# Mutating a minibinder against an HTH-type transcriptional regulator

The target is an HTH-type transcriptional regulator from Halobacteriales, possibly just one domain.

Target sequence: MERSAEVYGLNRSYGRLYGILYFQDDPVSLDELTDRSGYAKSTVSTAMKKLERLHLVHRRSVPGEGKKAFFEAEREFWQVIQELLRHEVKREIDIMTRALDEAEQRLEAAEDERAEQDLEKVRHLERMFGRGERLVNVLTGSSVERLTSLLERLRRE

Starting binder: SIEKKLIKFLIKLFSFFEEIFEDMLEEAKKLGKDAEKKVEELKKKFNQLFIELLAIVIKVFKEEE

A model of the two together, with the target as the first chain:
């Protein structure tokens, strides 16, 4: 079970370390996290890098501490979701949109019946991915309150 | 389809946050009942947000059939 969860690159140490950070008012040094968690320093260091990539943790510099790394938890989960949508989903949409544009250009140059049928399918997919892109842009640019208002408007139909 | 990929992403994200919340609860128990209550409130708010996000995705793509 834990090996399957490694697809996201998390194990139980990551959630515990995030929890320690979440309940602190100030950024916490790597050494203090190591002491409080009981994990090896290398384990804590790896977890902090992974949680940073997931936008759950932010690295901070503290004046007077030089290059010493400090960490604090992201507490606004909507912001985490927005960043993951922006970096994970939008990239896939961009890749597909470019592929569909290239296919459209090739099919527009052809003149047979199969190319015209395929062109209609490509244009349908372009519309669907464009809709997905606009949705992701709205979600990543909206507050939680605006999200609730958007849902209420959709329900009125 | 893009709709299925987006729903699949949201489901995976939900599972990921549930694991985070369970581990946070273990830490919160060490701090006391106020911290436990805070984690339970965060779980509730996150679950509500997740349901709203799924509803928006489904509605947007169903209306365009």

All structures and binding changes here are computational predictions, not measurements.

## Leu13Lys

Problem: Binder Leu13, in the first helix, touches target Ile81. Is the Leu13Lys variant predicted to hold on more tightly?

Solution: Seemingly yes, and it becomes the incumbent, the best design so far. Lys13 forms a salt bridge with target Glu88, suggesting that a complementary charge serves better here than hydrophobic contact.

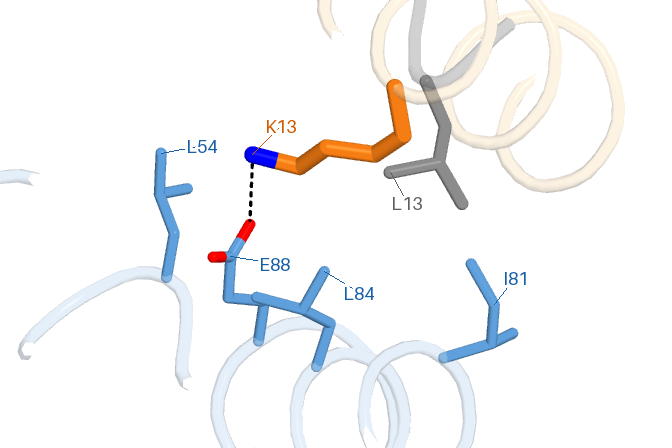
Leu13Lys (old side chain gray, new orange) with target Ile81, Leu84 and Glu88 (blue). Only one of the repeated predictions is pictured each time, with dashes for its possible hydrogen bonds; a bond that most other predictions lack is treated as absent in the text.

## Ile2Phe

Problem: Binder Ile2 meets target Ile93, Met128 and Phe129. Is Ile2Phe bad news for predicted binding?

Solution: Neither good nor bad, so the incumbent stays. The ring reaches target Gly132 but leaves Met128, apparently an even trade.

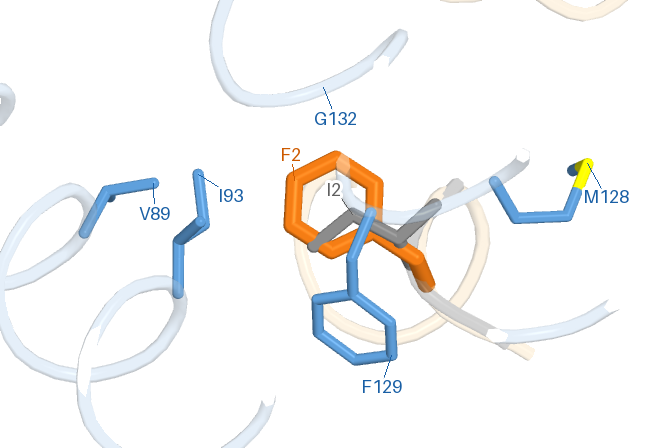
Ile2Phe with target Ile93, Met128, Phe129 and Gly132.

## Glu27Asp

Problem: Binder Glu27 lies against target Ile20. Is the Glu27Asp variant predicted to bind worse than the incumbent?

Solution: Yes, far worse. Asp27 forms a salt bridge with target Arg16, but leaves Ile20, while binder Ala28 and Leu31 lose target Phe23. The shorter side chain may secure its charge pair at the expense of nearby packing.

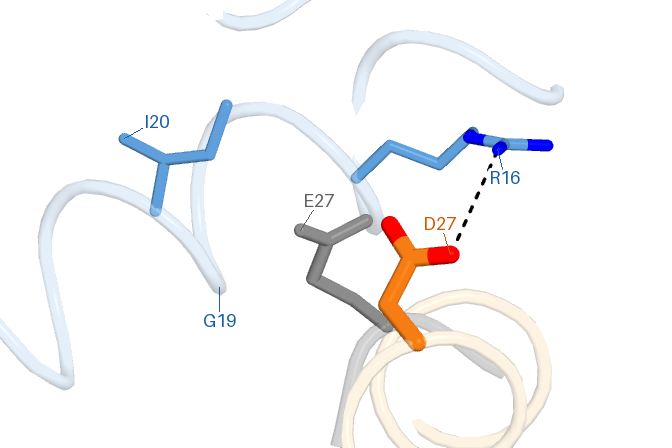
Glu27Asp with target Arg16 and Ile20.

## Ile2Val, Phe17Tyr and Ile56Val

Problem: Binder Ile2 touches target Ile93, Met128 and Phe129; Phe17 touches target Leu56, Val80 and Leu84; and Ile56 touches target Leu147, Leu150, Leu151 and Leu154. Do Ile2Val, Phe17Tyr and Ile56Val together cost any predicted binding?

Solution: Yes, binding is lost in the model. Tyr17 hydrogen-bonds to the backbone of target Leu54, but Val2 loses Ile93, and Val56 trades Leu147 and Leu150 for Leu135. Thinner packing may be responsible, though no mutation is isolated.

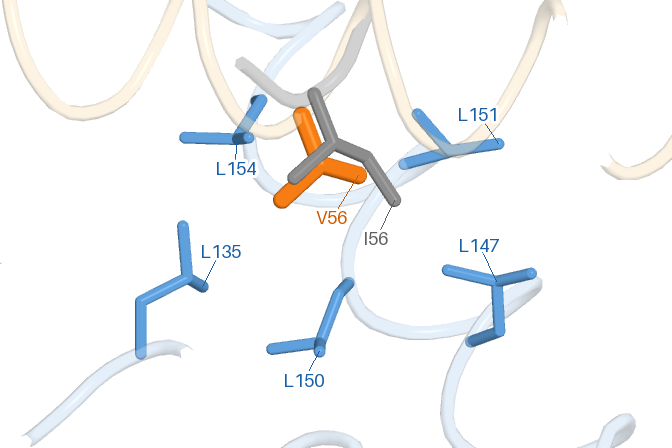
Ile56Val with target Leu135, Leu147, Leu150, Leu151 and Leu154.

## Ile2Leu

Problem: Binder Ile2 sits against target Ile93, Met128 and Phe129. Does Ile2Leu tighten the modelled grip?

Solution: Seemingly not; it stays similar. Leu2 keeps only target Phe129, so this position appears tolerant of different hydrophobic shapes.

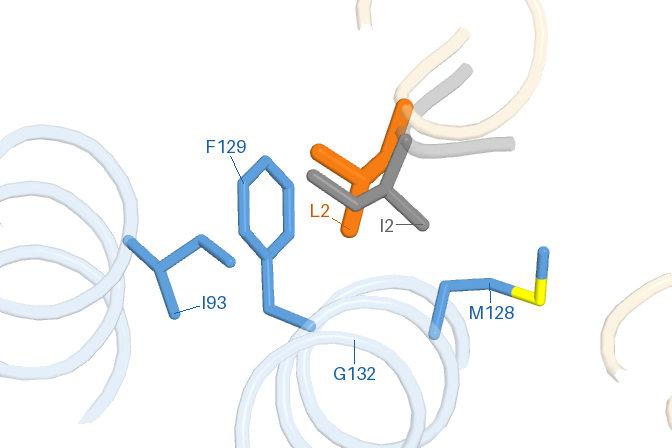
Ile2Leu with target Ile93, Met128 and Phe129.

## Glu52Ser

Problem: Binder Glu52, in the second helix, contacts target Leu151. May I ask whether Glu52Ser is bad news for predicted binding?

Solution: It is neither good nor bad. Serine only grazes that leucine, suggesting that the glutamate contributes little.

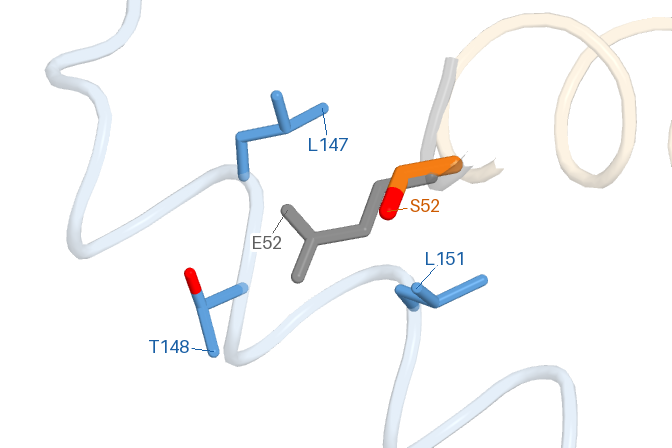
Glu52Ser with target Leu147, Thr148 and Leu151.

## Leu6Tyr and Glu27Arg

Problem: Binder Leu6 touches target Val89, and Glu27 touches target Ile20. Is a variant with Leu6Tyr and Glu27Arg expected to bind worse?

Solution: Yes, far worse, and its placement on the target is unreliable. Tyrosine may be too bulky, or arginine may repel target Arg16; neither idea is tested alone.

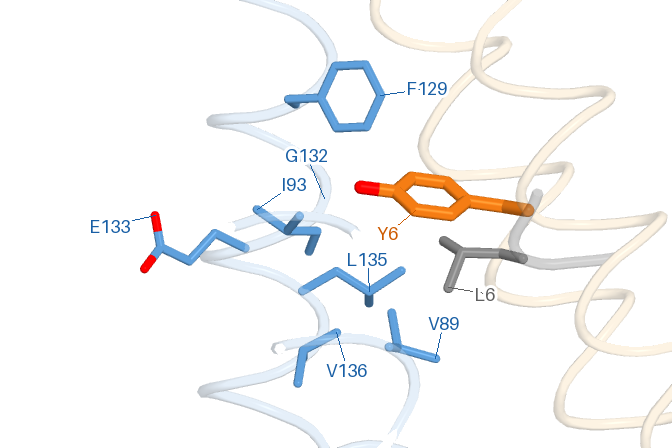
Leu6Tyr with target Val89, Ile93, Phe129 and Leu135.

## Asp23Ala

Problem: Binder Asp23 touches target Gly15 and forms a salt bridge with Arg12. Does Asp23Ala cost anything in predicted binding?

Solution: No, it holds steady. Alanine still touches both residues, and binder Glu19 gains a hydrogen bond to target Asn11. The salt bridge seems dispensable or compensated.

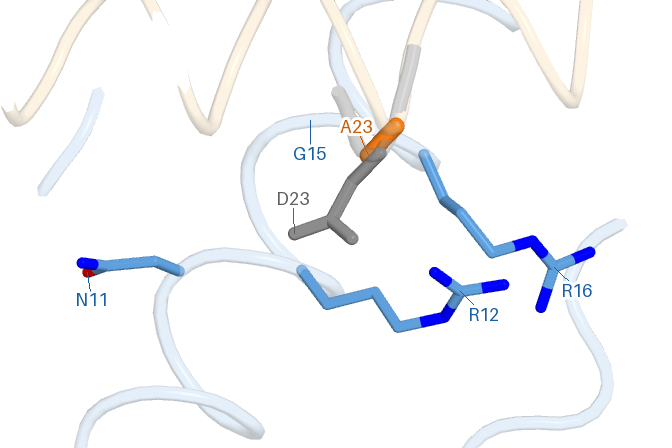
Asp23Ala with target Asn11, Arg12 and Gly15.

## Leu31Phe

Problem: Binder Leu31 rests on target Phe23. Does the Leu31Phe variant hold on more tightly in the model?

Solution: Seemingly not; its grip loosens greatly. Phe31 still meets target Phe23, while binder Lys38 loses target Tyr22. Crowding is possible, but the contacts hardly explain so large a drop.

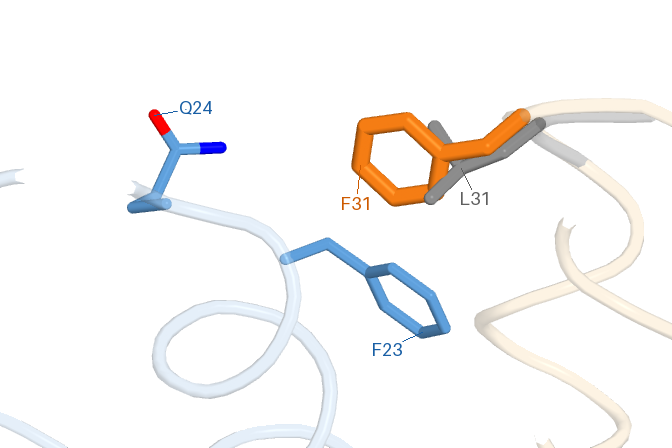
Leu31Phe with target Phe23 and Gln24.

## Ala35Leu

Problem: Binder Ala35 also adjoins target Phe23. Is Ala35Leu bad news for computed binding?

Solution: Yes, very bad, and no dependable bound arrangement emerges. Leucine probably needs more room than the ring leaves.

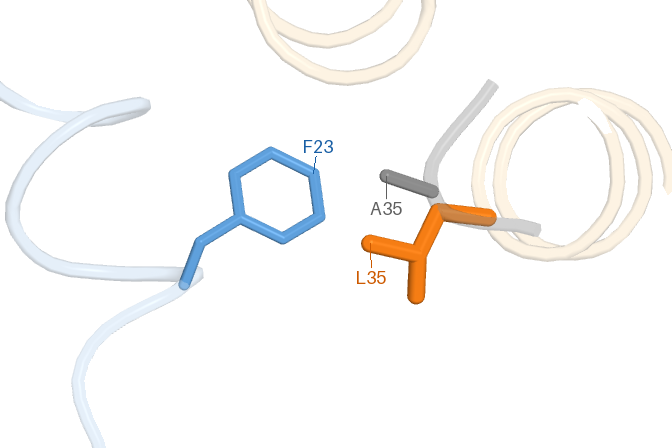
Ala35Leu with target Phe23.

## Glu26Leu

Problem: Binder Glu26 forms a salt bridge with target Arg12. Is the Glu26Leu variant a worse binder in the model?

Solution: No, it is equivalent. Leucine merely brushes the arginine, so this charge pair appears optional.

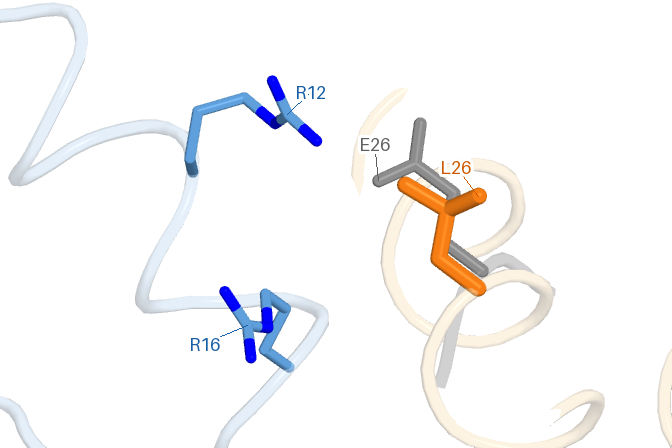
Glu26Leu with target Arg12 and Arg16.

## Lys59Trp

Problem: Binder Lys59 touches target Leu154 and hydrogen-bonds to the backbone of Leu154 and Glu157. Does Lys59Trp cost any expected binding?

Solution: No cost is predicted, and no gain. Tryptophan keeps the Leu154 contact without the hydrogen bonds, which may matter little at the target's chain end.

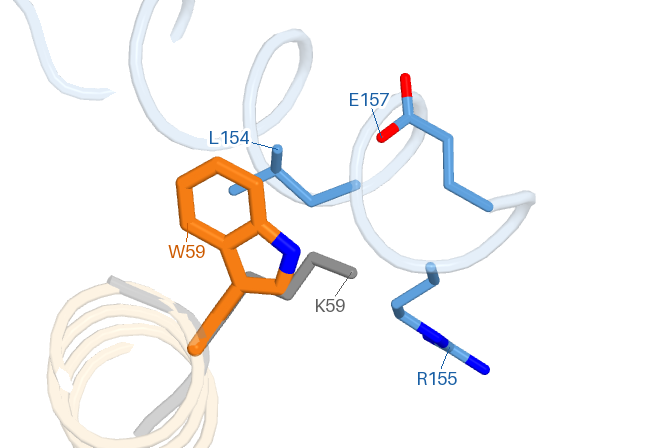
Lys59Trp with target Leu154, Arg155 and Glu157.

## Ile20Phe

Problem: Binder Ile20 contacts target Tyr14 and Gly15. Is the Ile20Phe variant predicted to grip more tightly?

Solution: Seemingly yes, and it becomes the incumbent. Phe20 keeps those neighbors and adds target Tyr18 and Leu56. Its ring probably fills an aromatic, hydrophobic hollow that isoleucine leaves partly empty.

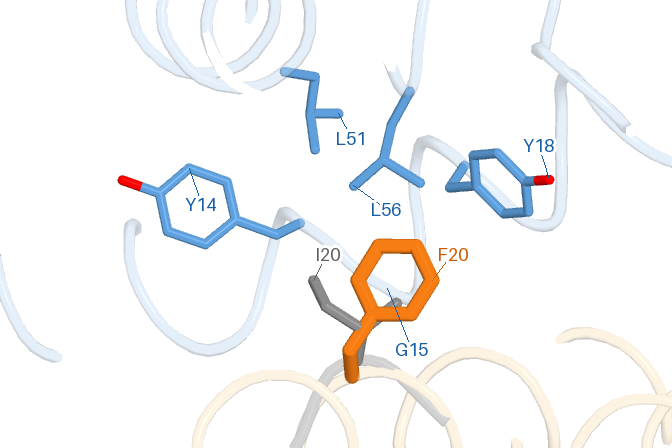
Ile20Phe with target Tyr14, Gly15, Tyr18 and Leu56.

## Phe9Trp and Leu53Ile

Problem: Binder Phe9 meets target Leu84, Leu85, Glu88 and Val89, while Leu53 meets target Trp78, Leu139 and Leu147. Are Phe9Trp and Leu53Ile bad news for predicted binding?

Solution: No, they are good news, and both join the incumbent. Trp9 preserves the packing and adds a hydrogen bond to target Glu88, while Ile53 retains only Trp78. Tryptophan's ring NH offers a plausible explanation, but credit belongs to the pair.

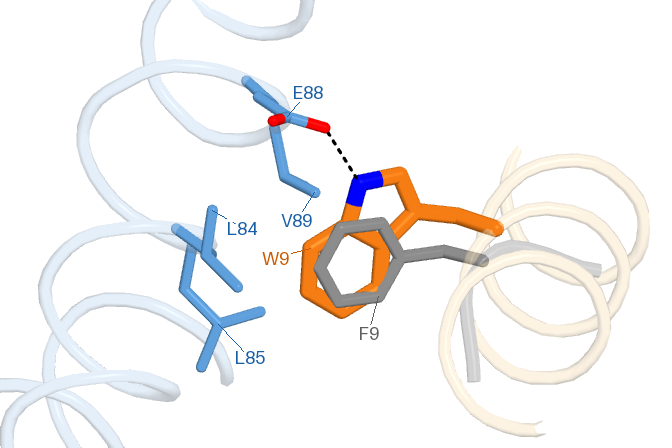
Phe9Trp with target Leu84, Leu85, Glu88 and Val89.

## Ile2Met and Phe17Ile

Problem: Binder Ile2 touches target Ile93, Met128 and Phe129, and Phe17 touches target Leu56 and Leu84. Is a variant with Ile2Met and Phe17Ile predicted to bind worse?

Solution: Yes, far worse. Met2 keeps only target Met128, Ile17 trades Leu56 for Leu85, and binder Leu6 and Trp9 lose hydrophobic contacts. The first helix seems to shift, though either mutation could be responsible.

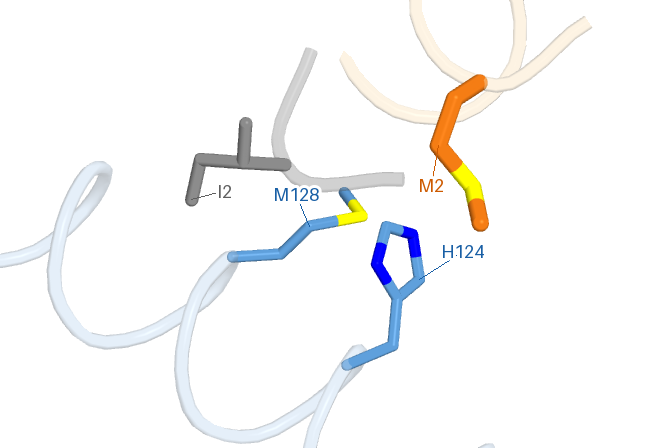
Ile2Met with target His124 and Met128, the old binder overlaid on the new pose.

## Ile2Phe, Phe46Val and Glu52Leu

Problem: Binder Ile2 contacts target Ile93, Met128 and Phe129; Phe46 contacts target Ile81; and Glu52 touches target Leu147 and hydrogen-bonds to Thr148. Do Ile2Phe, Phe46Val and Glu52Leu cost any modelled binding?

Solution: No, predicted binding improves, and all three join the incumbent. Phe2 adds target Gly132, Val46 switches to Phe77, and Leu52 lies against Leu147 and Leu151. A better hydrophobic fit is plausible. Ile2Phe alone was neutral earlier, so the gain may depend on the other mutations.

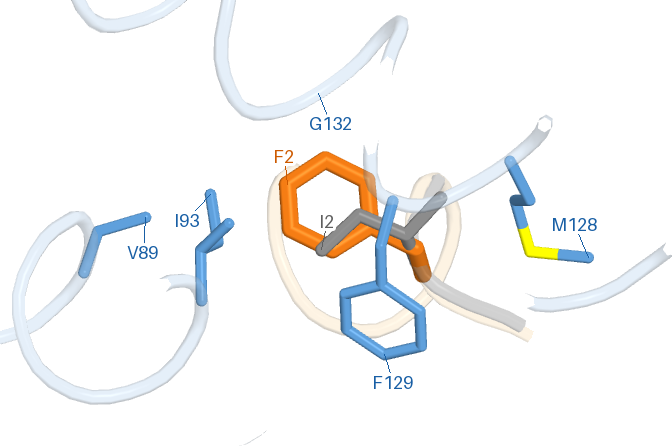
Ile2Phe with target Ile93, Met128, Phe129 and Gly132.

## Ser1Asn, Glu26Leu and Ala35Val

Problem: Binder Ser1 grazes target Met128, Glu26 forms salt bridges with target Arg12 and Arg16, and Ala35 touches target Phe23. Do Ser1Asn, Glu26Leu and Ala35Val tighten the predicted grip?

Solution: Seemingly not; it stays similar. Asn1 remains marginal, Leu26 finds no lasting partner, and Val35 keeps target Phe23. Position 35 apparently accommodates valine here, unlike the longer leucine earlier.

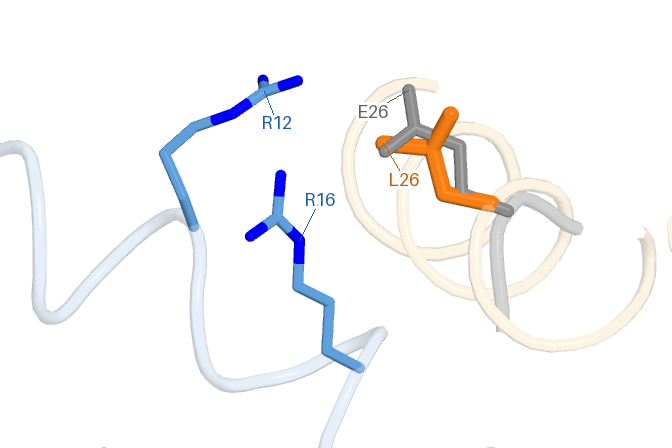
Glu26Leu with target Arg12 and Arg16.

## Leu6Tyr and Ala28Ile

Problem: Binder Leu6 meets target Val89, and Ala28 meets target Phe23. Might Leu6Tyr and Ala28Ile be bad news for predicted binding?

Solution: Yes, very bad, with no trustworthy pose. Both add bulk and could crowd the interface. Tyr6 is suspect after appearing in both this variant and an earlier poor one, but it is never tested alone.

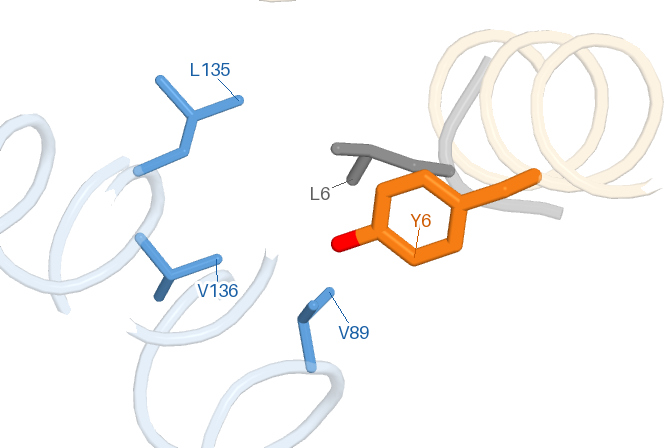
Leu6Tyr with target Val89, Leu135 and Val136, the variant overlaid on the earlier design's pose.

## Asp23Met and Leu49Ala

Problem: Binder Asp23 touches target Gly15 and pairs with Arg12, while Leu49 touches target Trp78, Ile81 and Val144. Is a variant with Asp23Met and Leu49Ala expected to bind worse?

Solution: No, it is equivalent, so the incumbent stays. Met23 loses the salt bridge but reaches target Arg16, and Ala49 keeps only Trp78. New salt bridges, from binder Glu19 to target Arg12 and binder Glu27 to target Arg16, may compensate.

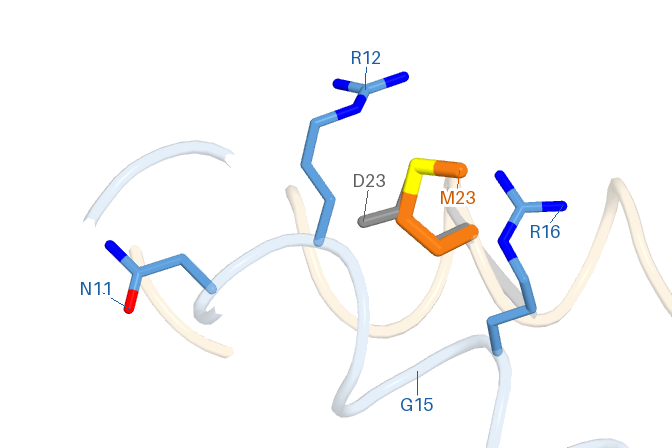
Asp23Met with target Arg12, Gly15 and Arg16.

## The final incumbent

The best design carries Ile2Phe, Phe9Trp, Leu13Lys, Ile20Phe, Phe46Val, Glu52Leu and Leu53Ile. It is predicted to bind far better than the starting design, with a confidently modelled interface.

Final binder: SFEKKLIKWLIKKFSFFEEFFEDMLEEAKKLGKDAEKKVEELKKKVNQLFILILAIVIKVFKEEE

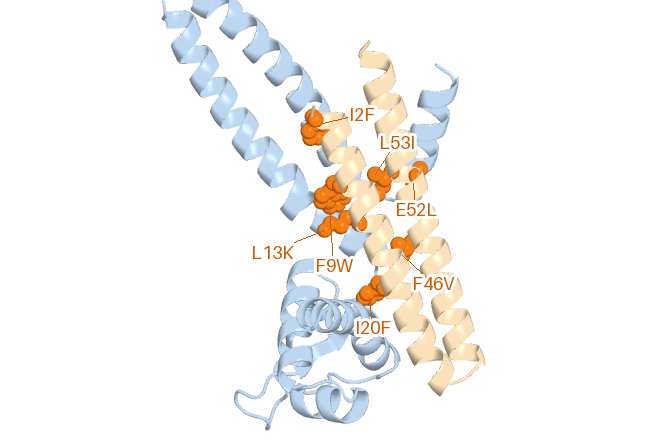
The final complex, with the target pale blue, the binder pale orange and side chains that differ from the start as orange spheres.

## What this target wants

The predictions favor a largely hydrophobic binder face with well-placed polar partners. On the first helix, Phe20 fits among target Tyr14, Tyr18 and Leu56, while Lys13 and Trp9 both engage target Glu88. Lys13 and Phe20 each improve predicted binding alone; the other retained mutations are supported only in groups.

On the second helix, the predictions favor aliphatic side chains: Val46 against target Phe77, Ile53 against Trp78, and Leu52 and Ile56 against Leu147 and Leu151. Binder position 2 accepts several hydrophobic shapes, and the polar bonds at positions 23, 26 and 59 appear expendable.

The model disfavors extra bulk around target Phe23, specifically binder Phe31 or Leu35, and shortening binder Glu27 to aspartate. On weaker evidence from combined mutations, it also favors keeping binder Leu6, Phe17 and Ala28.